# A nanobody against a bacterial 5-oxoprolinase

The target, from the 5-oxoprolinase of Sphingobacterium: MSTTRSFYQHLLEKFSAYSTEELIHLNNETVKSQGWGSSRATFRTAIIAAFSKKGIDLSHIVTKNDGFTSILSVPVKLVENTLVPINGDPSIGRD

The starting nanobody: DVQLQASGGGSVQAGGSLRLSCVASQNISKFMLMGWYRQVPGSQRERVALIFDSFSFYAGSVEGRFTISRDNAKNSIYLQMNNLKPEDSAVYYCRAYSRGSYWGQGTQVTVSS

Residues are numbered sequentially along each chain, not by an antibody convention. All structures and binding outcomes here are computed predictions, with no laboratory measurement behind them.

The site is mostly helical. Target residues F7, L11, F15, Y18, L26, W36 and F43 form a hydrophobic patch, covered by F52, F55 and F57 of the nanobody's CDR2. Beside it, target E29 forms salt bridges with binder R47 and R95, accepts a hydrogen bond from binder Y37, and rests against binder L33 and L50. On the same helix, target E22 and H25 meet CDR1 and CDR3.

Each candidate is made from the template, meaning the best design so far, and is compared with it. The first template is the starting nanobody.

## CDR2 and CDR3 across the site

The first candidate carries L50Q+F57Y+Y97W. With these mutations, the template is predicted to remain the better binder by far. In the template, binder L50 lies against target E29, binder F57 against target T30, S33, W36 and F43, and binder Y97 against target H25. The candidate adds polarity at the first two positions and bulk at the third. It has no reliable bound structure, and the loss cannot be assigned to any one mutation.

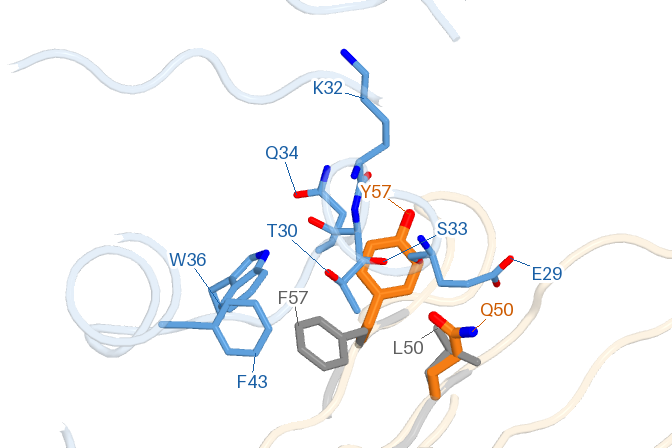
F57Y and L50Q are laid onto the template's pose near target E29, T30, S33 and F43, with old side chains in gray, new ones in orange and target residues in blue. Dashes in these pictures mark polar contacts in a single prediction; the text counts only contacts that most of the models share.

If L50F+D53S were made, predicted binding would be severely compromised. Binder L50 sits against target E29, while binder D53 hydrogen-bonds to target H10 and touches K14. A phenyl ring may crowd the first site, and serine gives up a negative charge near a lysine at the second. Either could matter, but the modelled complex is too uncertain to distinguish them.

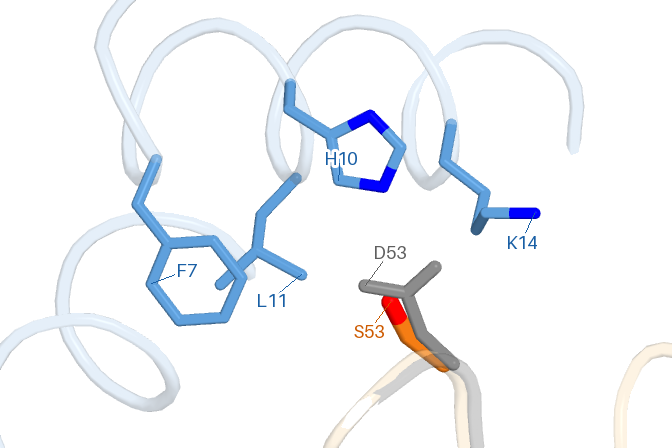
D53S is laid onto the template's pose beside target F7, H10, L11 and K14.

The predicted outcome of Y97F is a loss of binding. The CDR3 tyrosine leans on target H25, and phenylalanine keeps its ring while dropping the hydroxyl. The hydroxyl therefore seems useful, although the contacts do not show why: it has no hydrogen bond to the target in the template, and the candidate's placement is uncertain.

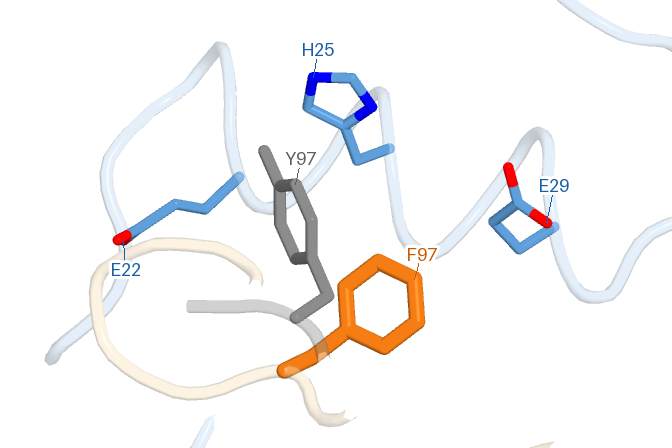
Y97F is shown with target E22, H25 and E29.

If S54F+Y58N+Y97R goes ahead, the template is expected to stay the better binder. Binder R97 exchanges the tyrosine's contact with target H25 for a salt bridge to E29. Binder N58 loses the backbone hydrogen bond to target Q34 and only grazes G35 and W36, while position 54 has no stable contact before or after.

Elsewhere, binder R47, L50 and R99 gain interactions with target S91, W36 and E22 respectively, but binder F57 parts from target T30 and S33. The added salt bridges apparently do not make up for what is lost.

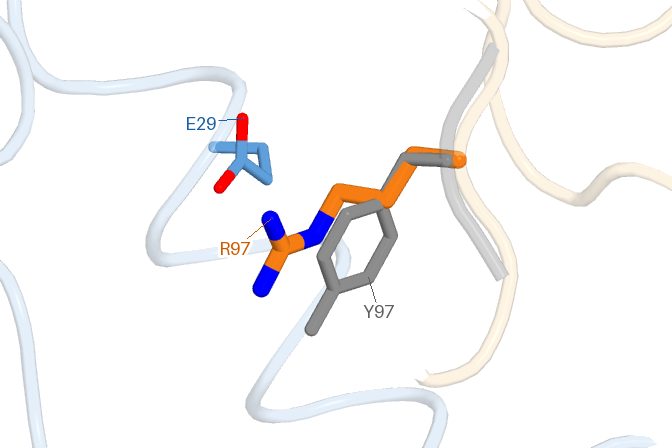
Y97R is shown beside target E29, with the template laid onto the candidate's pose.

## The hydrophobic patch and its rim

With F55Q+F57M+Y58F, modelled binding would be greatly weakened. Binder F55 normally spans target F7, L11, W36, S39 and F43, and binder F57 shares W36 and F43 with it. Replacing both rings with flexible chains, one of them polar, plausibly leaves the patch poorly covered. Binder Y58 bonds to target Q34 through its backbone, which phenylalanine could in principle also do, but no dependable complex emerges to confirm this.

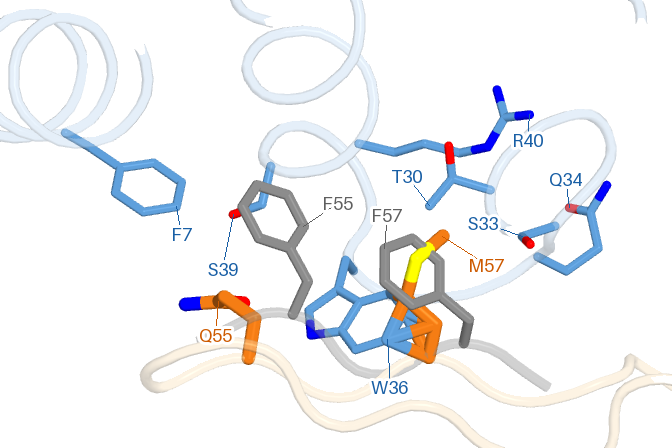
F57M and F55Q are shown with target residues including F7, T30, S33, W36 and S39.

The computed outcome of L50D+F57K is a large loss of binding. Two hydrophobic side chains become charged, and the nanobody no longer has a well-defined position. Aspartate would sit next to the like charge of target E29, and lysine would have to shed water to lie against target W36 and F43. Both are likely costs, and the starting design remains the template.

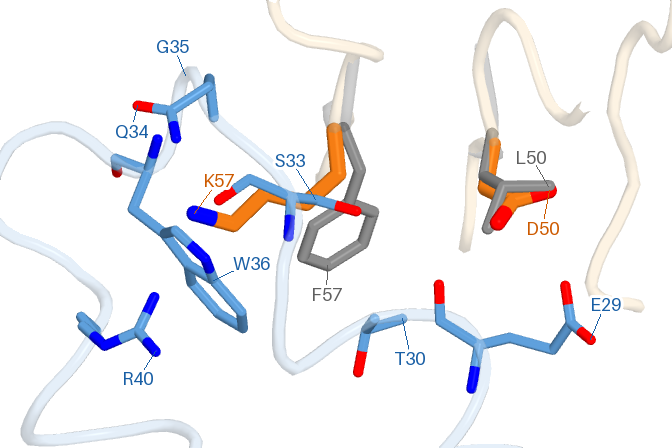
F57K and L50D are laid onto the template's pose near target E29, T30, S33 and W36.

If F52Y+F55I goes ahead, the template is predicted to be outperformed. Binder Y52 retains the phenylalanine's contacts with target K14, F15, Y18, L26 and F43 and adds a hydrogen bond to Y18. Binder I55 keeps target F7, L11 and F43 but gives up W36 and S39, and binder D53 stops packing against target K14.

The patch thus stays under hydrophobic cover while gaining a polar link. The benefit could come from that link, the fit of isoleucine, or both. This candidate becomes the template.

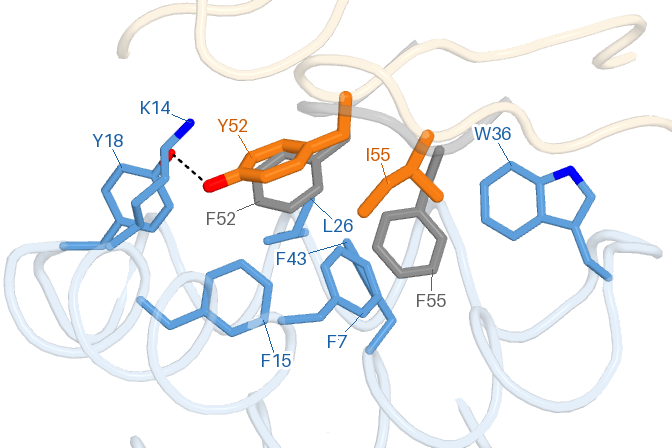
F52Y and F55I are shown with target F7, K14, F15, Y18, L26, W36 and F43.

If M32V+S56Q+R99K were made, predicted binding would improve. In CDR1, V32 keeps the methionine's contacts with target Y18, E22 and L26 but does not reach H25. Binder S56 only brushes target W36, and Q56 has no lasting contact. Binder residue 99 just grazes target E22 as either arginine or lysine.

The new contacts arise elsewhere, between binder Y52 and target L11 and between binder Y97 and target E22. The interface may settle more closely, though no single mutation can be credited. All three pass into the template.

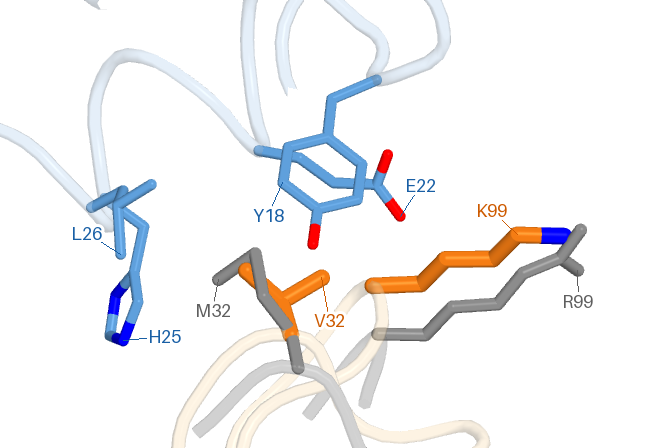
M32V and R99K are shown with target Y18, E22, H25 and L26.

## CDR2 between target F15 and S33

The predicted outcome of Y52M is a large loss of binding. Binder Y52 touches target L11, K14, F15, L26 and F43 and hydrogen-bonds to Y18. Methionine is hydrophobic but flexible, and with it the nanobody cannot be placed with confidence. Hydrophobic character alone seems insufficient at this position.

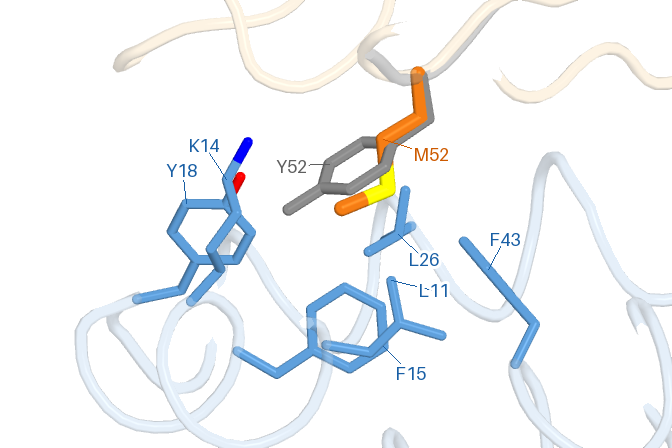
Y52M is laid onto the template's pose among target L11, K14, F15, Y18, L26 and F43.

If F57H goes ahead, the template is expected to be much the better binder. Binder F57 now rests on target T30, S33 and F43. Histidine preserves a flat ring, but a smaller and more polar one, and gives no trustworthy complex. The likely reading is that this surface prefers a nonpolar ring, despite its threonine and serine.

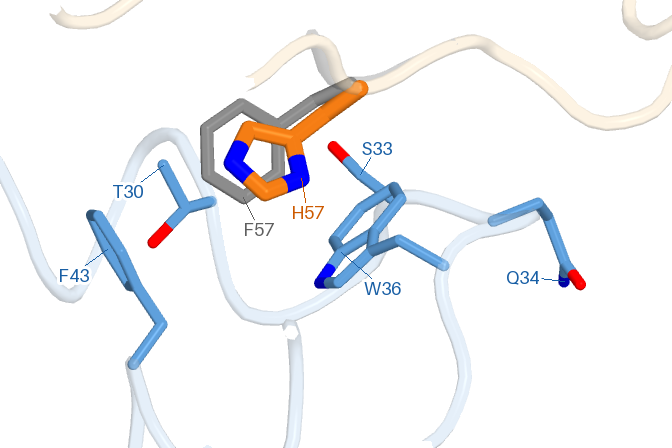
F57H is laid onto the template's pose near target T30, S33, W36 and F43.

If L50D were made alone, modelled binding would be badly compromised. The binder's leucine lies against target E29 and T30, and with aspartate the bound arrangement becomes uncertain. Lost packing and repulsion from E29 are both plausible causes. The mutation evidently does not need F57K, its earlier companion, to do harm.

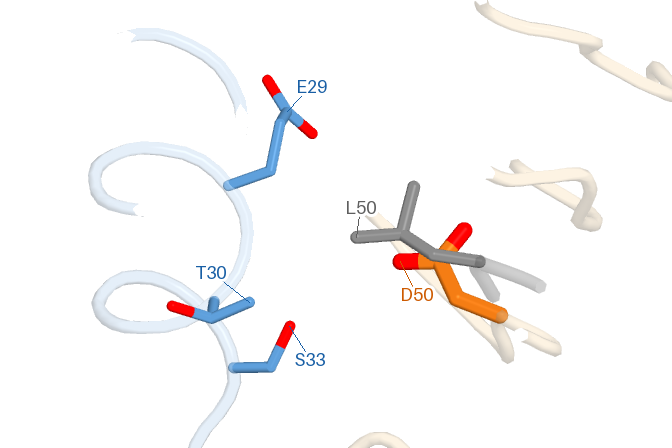
L50D is shown with target E29, T30 and S33.

The computed outcome of Y52I is no real change in binding, and the template keeps Y52. Isoleucine reaches only target L26 and F43 and has no hydrogen bond to Y18. Other contacts may compensate: binder D53 meets target L11, binder I55 meets target S39, and binder R95 hydrogen-bonds to target H25.

Neither the ring nor its hydroxyl is therefore essential in the predictions. Isoleucine may succeed where methionine fails because its branched chain is less mobile, but the contacts do not establish this.

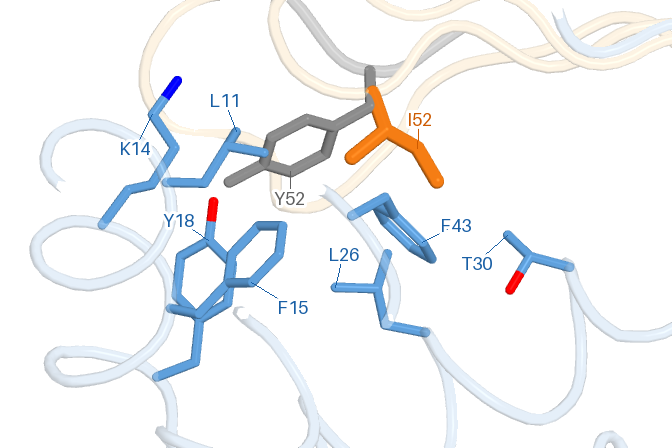
Y52I is shown with target L11, K14, F15, Y18, L26, T30 and F43.

With F57Y alone, the template is predicted to remain far the better binder. A single hydroxyl is added to the ring that meets target T30, S33 and F43, and a convincing complex no longer forms. The hydroxyl may lack room, or be buried without a partner. Together with the histidine result, this suggests that position 57 tolerates polarity poorly, even though tyrosine is accommodated nearby at position 52.

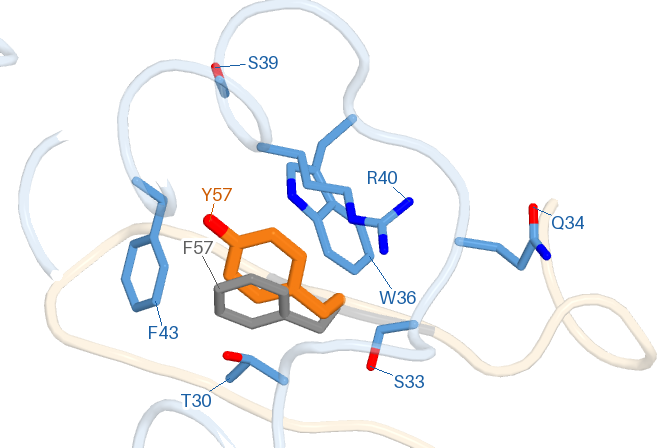
F57Y is laid onto the template's pose near target T30, S33, W36 and F43.

## The polar flanks at target H25 and H10

If Y97N were made, predicted binding would fall sharply. Binder Y97 now lies across target E22 and H25. Asparagine is polar but probably too short to cover the same surface, and the candidate has no settled position on the target.

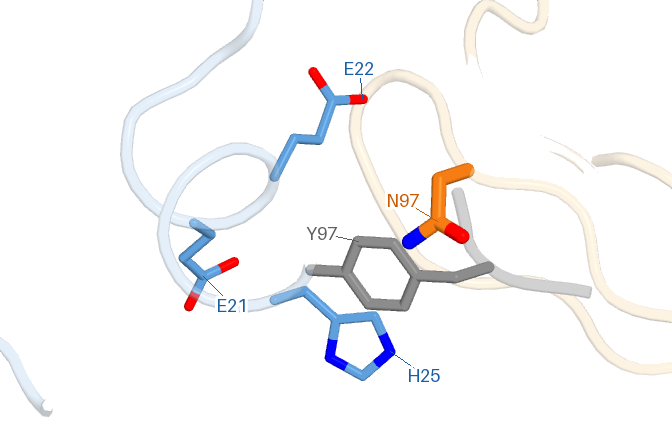
Y97N is shown with target E21, E22 and H25.

The expected outcome of Y97S is a large loss of binding. Serine offers a hydroxyl without the ring that meets target E22 and H25, and its complex is likewise unreliable. Phenylalanine, tested on an earlier template, costs less than either small residue. The series suggests that the ring supplies packing and that the hydroxyl adds something when carried at its tip.

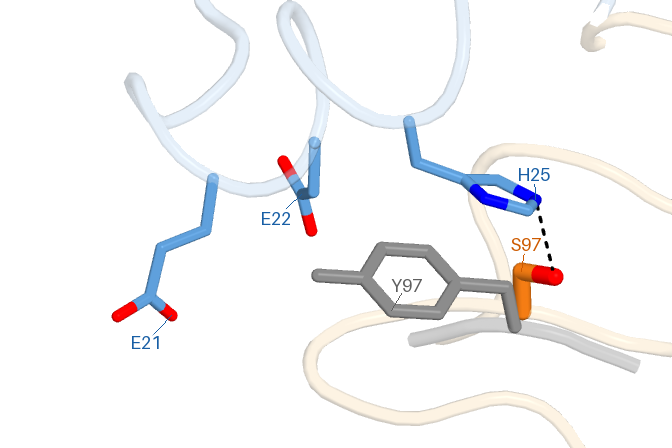
Y97S is shown with target E21, E22 and H25.

If D53E goes ahead, the template is predicted to be surpassed as a binder. In the template, binder D53 hydrogen-bonds to target H10 and forms a salt bridge with K14. Glutamate preserves both and also packs against H10, although binder Y52 loses its contact with target K14. The extra methylene probably lets the same charge reach its partners more comfortably while adding contact surface. The mutation is kept.

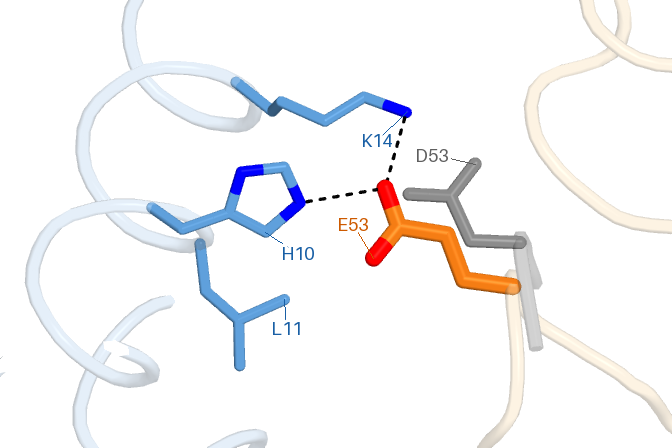
D53E is shown with target H10, L11 and K14.

## The whole interface

The best design carries M32V+F52Y+D53E+F55I+S56Q+R99K. It is predicted to bind far better than the starting nanobody, and its interface is modelled with confidence.

Its sequence: DVQLQASGGGSVQAGGSLRLSCVASQNISKFVLMGWYRQVPGSQRERVALIYESIQFYAGSVEGRFTISRDNAKNSIYLQMNNLKPEDSAVYYCRAYSKGSYWGQGTQVTVSS

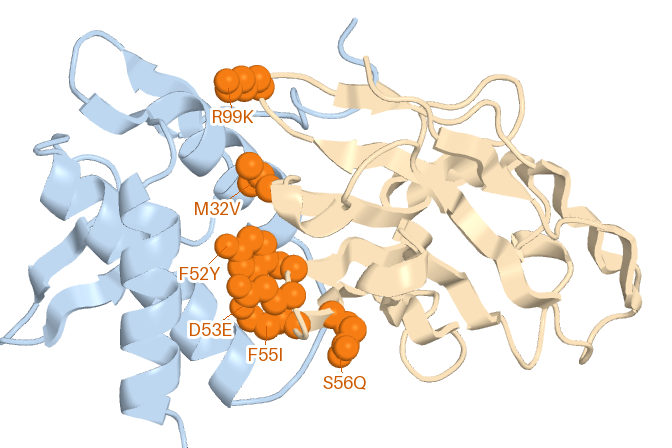
The final complex is shown with the target in pale blue, the binder in pale orange and the side chains that differ from the start as orange spheres.

The predictions favor a CDR2 that covers the target's hydrophobic patch with side chains of particular shapes. Binder position 57 does best with phenylalanine, and even histidine and tyrosine are to be avoided. Position 52 takes tyrosine or isoleucine about equally well, but not methionine. Position 55 appears suited to a hydrophobic residue against target F7, L11 and F43, with isoleucine favored in combination with Y52.

Around target E29, the favored design retains binder Y37, R47 and R95 as polar partners and L33 as packing, though none of these is tested by mutation. Binder position 50 is best left as leucine, and a negative charge there is especially to be avoided.

On the flanks, the predictions favor glutamate at binder position 53, facing target H10 and K14, and tyrosine at position 97, facing target E22 and H25, where small polar residues fare very poorly. The backbone hydrogen bond from binder Y58 to target Q34 is retained, while binder V32, Q56 and K99 are supported only as a group.